# Side-chain swaps in an antibody Fv directed at Thermus thermophilus CutA

Target, the divalent-cation tolerance protein CutA: MEEVVLITVPSEEVARTIAKALVEERLAACVNIVPGLTSIYRWQGEVVEDQELLLLVKTTTHAFPKLKERVKALHPYTVPEIVALPIAEGNREYLDWLRENTG

Starting Fv: VH: QVQLQQSGPRLVRPSQTLSLTCAISGDSIINSDYAWSWIRQSPSRGLEWLGRTYYVSEWKNYYAVSVKSRITVNPDTSRNQFTLQLNSVTPEDTALYYCAREIAFPKPTYAFDYWGQGTLVTVSS VL: QSALTQPASVSGSPGQSITISCTGTSSNIGLADFVSWYQQHPDKAPKVLLYDVSKRPSGVSSRFSGSKSGNTASLTISGLQAEDQADYHCSSFDIDKILVFGGGTKLTVL

Structure prediction before any mutation:
């Protein structure tokens, strides 16, 4: 099953490091790096803001366990955000390409 | 008033195990905001991070490559403390050893806001 | 050799500003903004001055400020005071080594 995995990263340099590794190792067919993410969360009892980037990772359920471990090895966060969403529908030719380039 | 109090022997013979304890008061070792580290300082190498432990549903340990084969950091929840064990020590392990707390959650800082008093450990025959 | 390079010593006069540099690589300082600075007086443990490049913990004077450009982080101490005479250390996340420190800088206040 095809998935989009959401990964939040602290910098473009981390984003590129993770994205290149996932594609080179065929753990993802494609990774989009989306800048301009504002993250709002609790930190030491206060509500704070950070600037981050979002990775949109196109992959499969079969590749996800290895993808997750690879991201954890490259990601500087103690508990990185790695959340998979199933692709319910899509352009068939694109989804075929995604599967062919993952695994 | 968070306080990290260190204890352990100050003289260790080569090839033996260096063992130090860091007792925590004013905070809990399982506090979901923090990680706990050992750092040493010597004239030749300066400050050197050795290892880190933290609890997220289970205990996780991370060690510096330079000591990875010889180091263990052990949390003890019941005593609210954590220990350093460094096996097979040599005179190169002579240093001032510190324990320290890091704000590590939800995002890390890789920075230490409280330090123990330091324990000078000499490795010699 | 320390993974991060700092000058061995710097000096300044009371009331002046000084800057201490900390140069690393794309694997550490250039990778992300996990840079910290510590002040260490003789026979004392280090005390954190800054984290995340420029953030001050509660209780740290606003005379201490930080910045980063490329692979180099900087600590600036304004309005230099006699008690600022100490050793200063930088640290950073490193993708291969997890956490690295600079060699330290001895600040002398003349």

The site comprised strand residues Y41, W43 and D50 with nearby Q44 and E52, the loop from P76 to V79, and a patch formed by S11, E13 and V14. CDR-H3 spanned the strands and loop, while the light chain met the loop and patch. Binder residues carry the prefix H: (heavy) or L: (light), target residues have none, and numbering is sequential along each chain.

All structures and binding effects were computed rather than measured. Each mutant was built on and compared with the template, the best design up to that point.

## H:V56I and L:F93Y

H:V56 in CDR-H2 rested against V79, and L:F93 in CDR-L3 against P76. With both swaps, the complex was predicted to be about as stable as before, and the template was kept. L:Y93 retained the ring contact with P76, whereas H:I56 only grazed V79. H:K60 no longer lay near the similarly charged K72, but this brought no evident net benefit.

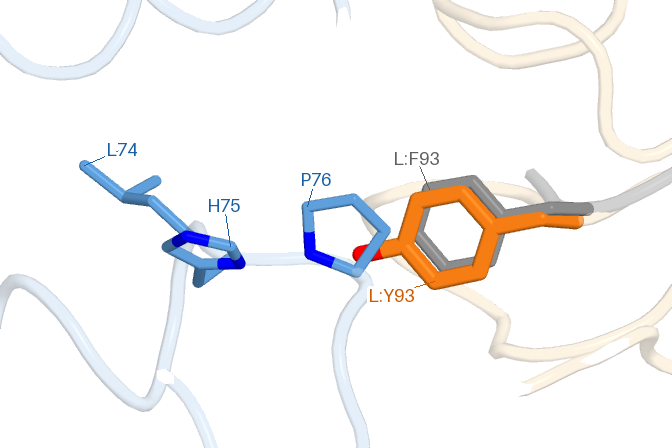
L:F93Y beside L74, H75 and P76, with the old side chain gray, the new one orange and target residues blue. Dashes in these pictures mark polar contacts in a single prediction; some don't hold up in repeat predictions, and the text doesn't count them.

## H:E102M, H:I103T and L:L99D

H:I103 in CDR-H3 lay against W43 and Q44; H:E102 and L:L99 had no lasting target contact. Once these swaps were made, the modelled interaction was undermined, and they were dropped. None of the new residues engaged the target steadily, and packing of H:V56 on V79 and H:F105 on T78 was lost, despite gains at P10 and between H:P106 and T78. The smaller, polar threonine may have covered W43 poorly, but its effect was not isolated.

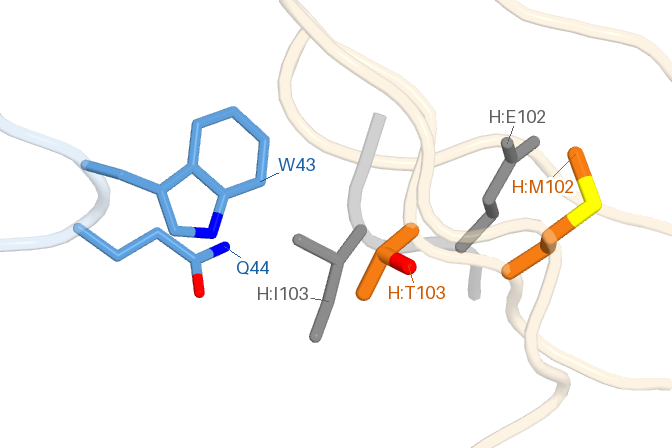
H:I103T and H:E102M, with W43 and Q44.

## H:K107R

H:K107 in CDR-H3 lay along Y41 and Y77 and formed salt bridges with D50 and E52. In silico, the swap lowered affinity, so lysine stayed. Arginine kept those contacts and added hydrogen bonds to both tyrosines, but H:T109 lost its hold on W43. The broader guanidinium group may have displaced the neighbouring loop enough to outweigh the new bonds.

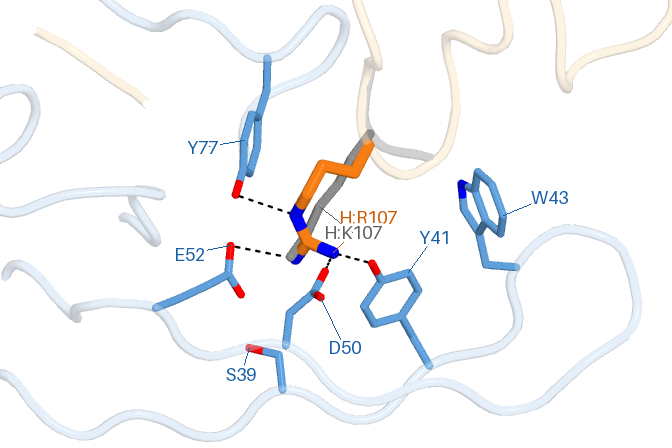
H:K107R among Y41, W43, D50, E52 and Y77.

## L:A32V and L:F93Y

L:A32 in CDR-L1 only brushed S11 and V14, while L:F93 sat against P76. With these swaps introduced, predicted binding improved, and the mutant became the template. L:V32 reached P10, and L:Y93 stayed on P76. Valine plausibly filled a nonpolar gap that alanine left open, although this pair alone could not assign the credit.

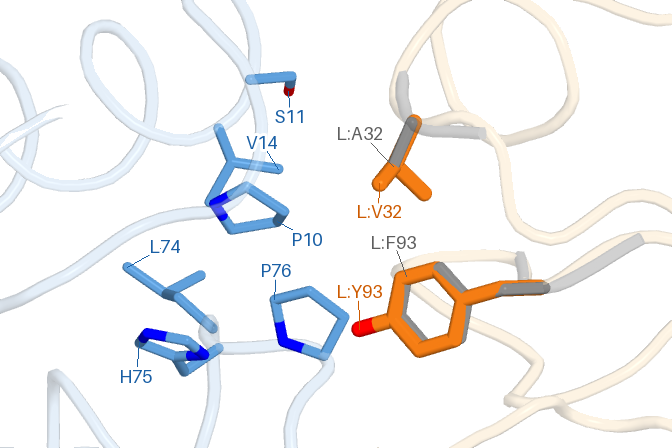
L:A32V and L:F93Y, with P10, S11, V14 and P76.

## H:I29V, H:A35L and H:V56I

H:I29 and H:A35 in CDR-H1 made no regular contact with CutA, and H:V56 touched V79. Computed binding after these swaps was far worse than that of the template, which was retained. H:L35 skimmed T78 and H:I56 still met V79. H:I103, however, left W43 and Q44, which were taken up by H:F105 and H:D33, respectively. This rearrangement may explain the loss, but it could not be traced to one swap.

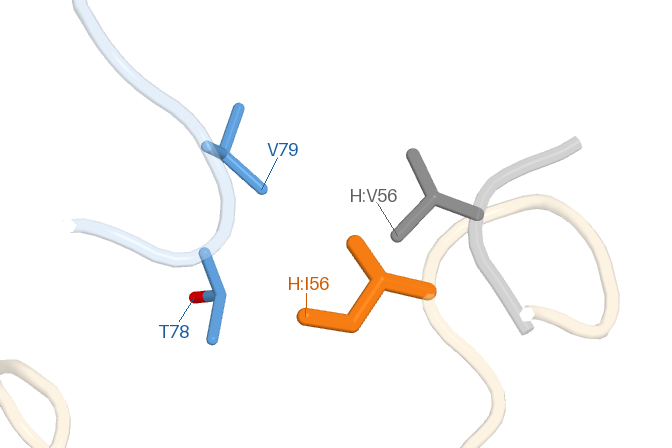
H:V56I beside T78 and V79.

## H:V56I

Here H:V56, the neighbour of V79, was changed alone. For this mutant, the modelled interface probably bound worse, and valine was kept. H:I56 had no steady contact with the target, although L:I95 now met L74. The longer side chain may have fitted less easily beside V79.

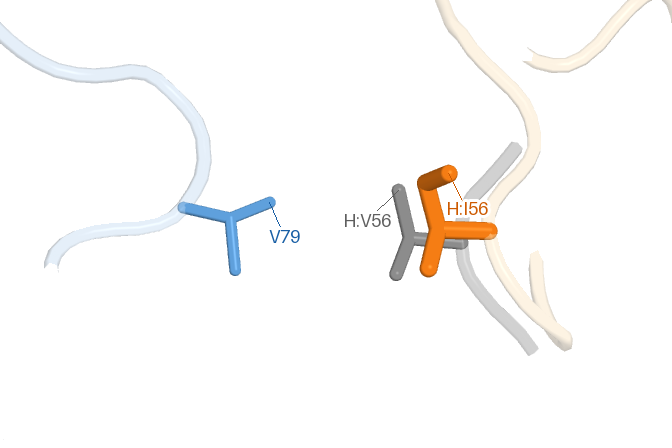
H:V56I next to V79.

## H:S32R, H:A35L and H:E102M

None of the original residues, H:S32 and H:A35 in CDR-H1 or H:E102 in CDR-H3, touched the target consistently. With all three swaps, the complex was predicted to be more stable, and this mutant became the template. H:L35 grazed T78, while H:R32 and H:M102 found no lasting partner. H:K107 gained a backbone hydrogen bond to W43 and gave up its salt bridge to E52.

An indirect effect on loop shape or overall charge seemed likely. H:A35L and H:E102M had each appeared in a discarded mutant, showing why a swap cannot be judged from one combination.

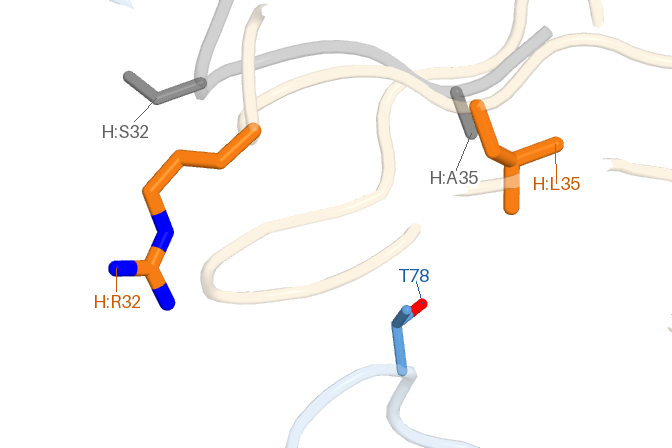
H:A35L and H:S32R, with T78.

## H:K107H and L:Y93F

H:K107 engaged Y41, Y77, W43 and D50, and L:Y93 covered P76. Once both swaps were made, the predicted interaction was severely undermined, and neither was adopted. The model gave no reliable binding arrangement, so new contacts could not be read. Histidine, shorter than lysine and mostly uncharged, may have been unable to pair with D50.

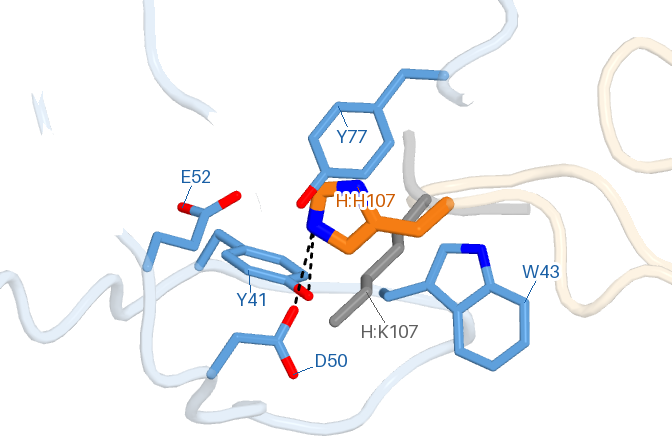
H:K107H, with Y41, W43, D50, E52 and Y77.

## H:P106I and H:T109L

Within CDR-H3, H:P106 lay against Y41 and W43, and H:T109 against W43. In silico, the pair lowered affinity sharply and was discarded. H:I106 instead met V79 and made a backbone-to-backbone hydrogen bond with T78, while H:L109 had no stable contact. H:I103 left W43 and Q44, and H:A104 traded its hydrogen bond to T78 for packing on W43. Losing the rigid proline may have reshaped the loop, though the bulkier leucine could also have contributed.

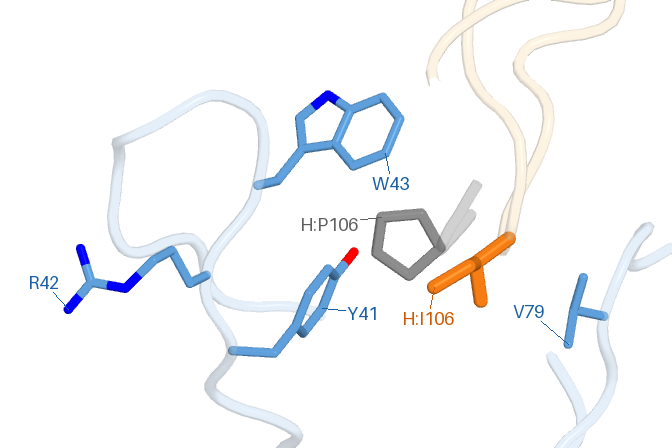
H:P106I, with Y41, R42, W43 and V79.

## H:Y110W

H:Y110 in CDR-H3 was hydrogen-bonded to the P76 backbone. With tryptophan introduced, binding was expected to stay about the same, and the template stood. H:W110 preserved the bond, presumably because the indole NH could replace the hydroxyl as donor. Added packing of H:P108 on T78 and L:I95 on L74 gave no clear advantage.

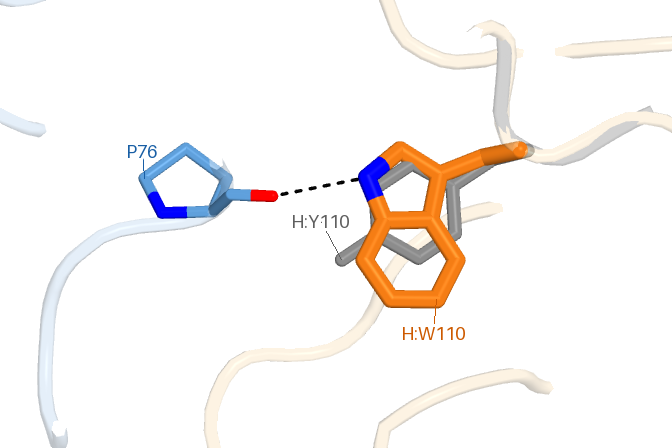
H:Y110W beside P76.

## L:I95G

L:I95 in CDR-L3 made only glancing contact with T17 and L74. Predicted binding after the swap was on par with that of the template, which remained in place. Glycine made no steady contact, but L:K97 formed hydrogen bonds to the backbones of K72, A73 and H75. Either isoleucine contributed little or these bonds offset its removal.

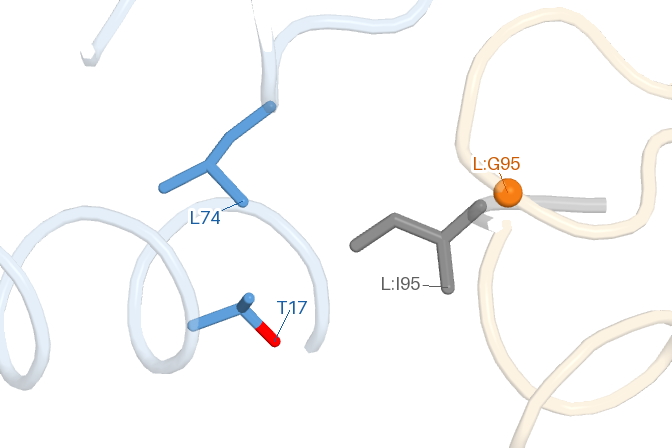
L:I95G near T17 and L74.

## L:Y93F

L:Y93, which rested on P76, was returned to phenylalanine alone. For this mutant, the computed interface bound much as before, and tyrosine stayed. L:F93 still covered P76, while H:Y54 gained a hydrogen bond to the T78 backbone and L:I95 met L74. The hydroxyl thus seemed dispensable, pointing to H:K107H as the cause of the earlier severe loss and, less directly, to L:A32V as the source of the first gain.

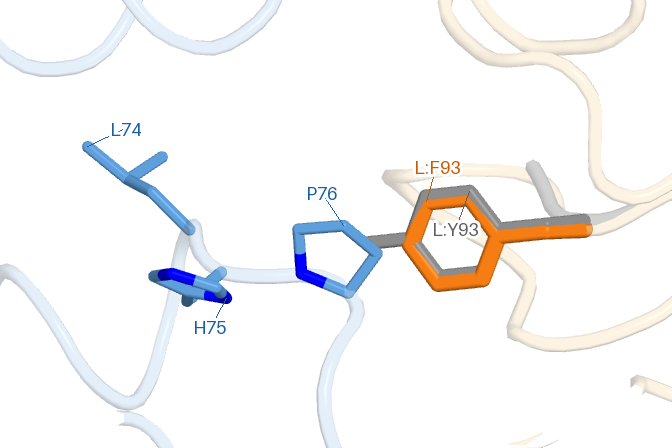
L:Y93F beside L74, H75 and P76.

## H:V56M and H:I103W

In this template H:V56 just skimmed V79, and H:I103 lay against W43 and Q44. With both swaps, the complex was predicted to be less stable, and they were set aside. The new residues kept those contacts, but H:P106 shifted from Y41 and W43 to backbone bonds with T78 and V79, and H:Y34 lost a hydrogen bond to Q44. Tryptophan may have crowded the loop, although a role for methionine was not excluded.

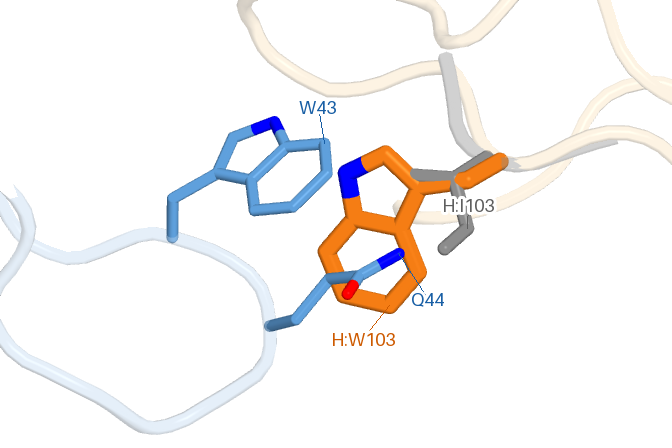
H:I103W beside W43 and Q44.

## L:L31H

L:L31 in CDR-L1 touched E13 and V14 and made a backbone hydrogen bond to S11. Once the swap was made, the modelled interaction was slightly strengthened, and the mutant became the template. Histidine kept the same contacts, and H:Y110 additionally packed against P76. A polar ring may suit the acidic E13 better than leucine does, but the contacts did not settle the reason.

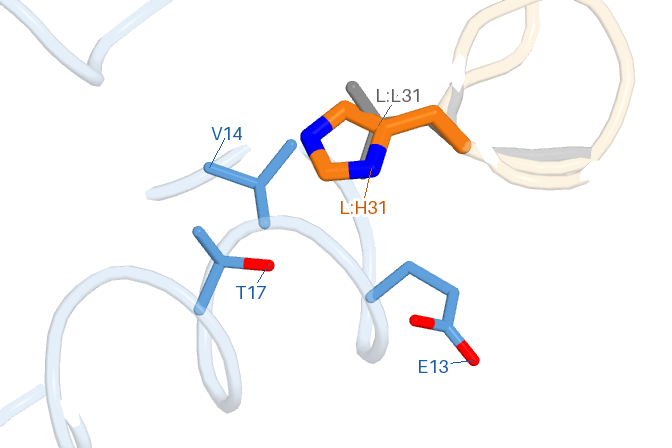
L:L31H, with E13, V14 and T17.

## H:S32R, H:A35L, H:E102M, L:L31H, L:A32V and L:F93Y together

The best design overall carried these six swaps and was predicted to bind far better than the starting Fv, with a confidently modelled interface.

Final Fv: VH: QVQLQQSGPRLVRPSQTLSLTCAISGDSIINRDYLWSWIRQSPSRGLEWLGRTYYVSEWKNYYAVSVKSRITVNPDTSRNQFTLQLNSVTPEDTALYYCARMIAFPKPTYAFDYWGQGTLVTVSS VL: QSALTQPASVSGSPGQSITISCTGTSSNIGHVDFVSWYQQHPDKAPKVLLYDVSKRPSGVSSRFSGSKSGNTASLTISGLQAEDQADYHCSSYDIDKILVFGGGTKLTVL

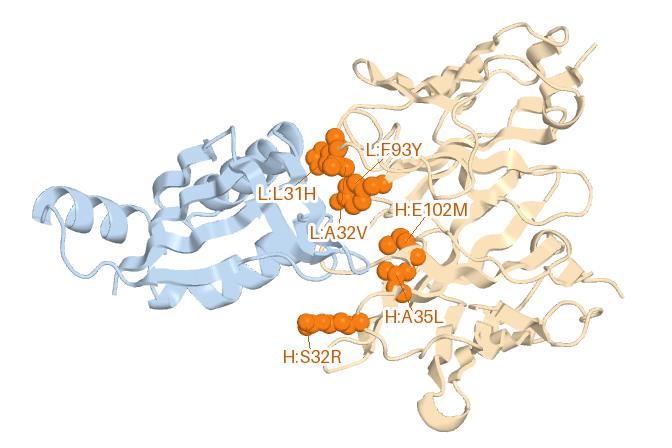
The whole final complex, with the target pale blue, the binder pale orange and side chains that differ from the start as orange spheres.

The predictions favored an interface carried by CDR-H3: a medium-sized hydrophobic residue at H:103 against W43 and Q44, proline at H:106 and threonine at H:109 on W43, and lysine at H:107, lying along Y41 and Y77 to reach D50. Around P76, they accepted either aromatic hydrogen-bond donor tried at H:110, and phenylalanine or tyrosine at L:93. At the edges, they leaned toward valine at L:32 for P10, valine at H:56 for V79 and, slightly, histidine at L:31. H:R32, H:L35 and H:M102 were favored as a group despite little direct contact.

The predictions disfavored arginine and, by inference, histidine at H:107, and gave no support for enlarging H:56. Above all, they argued against swaps that drew H:103, H:106 or H:109 away from W43, even when new hydrogen bonds formed elsewhere.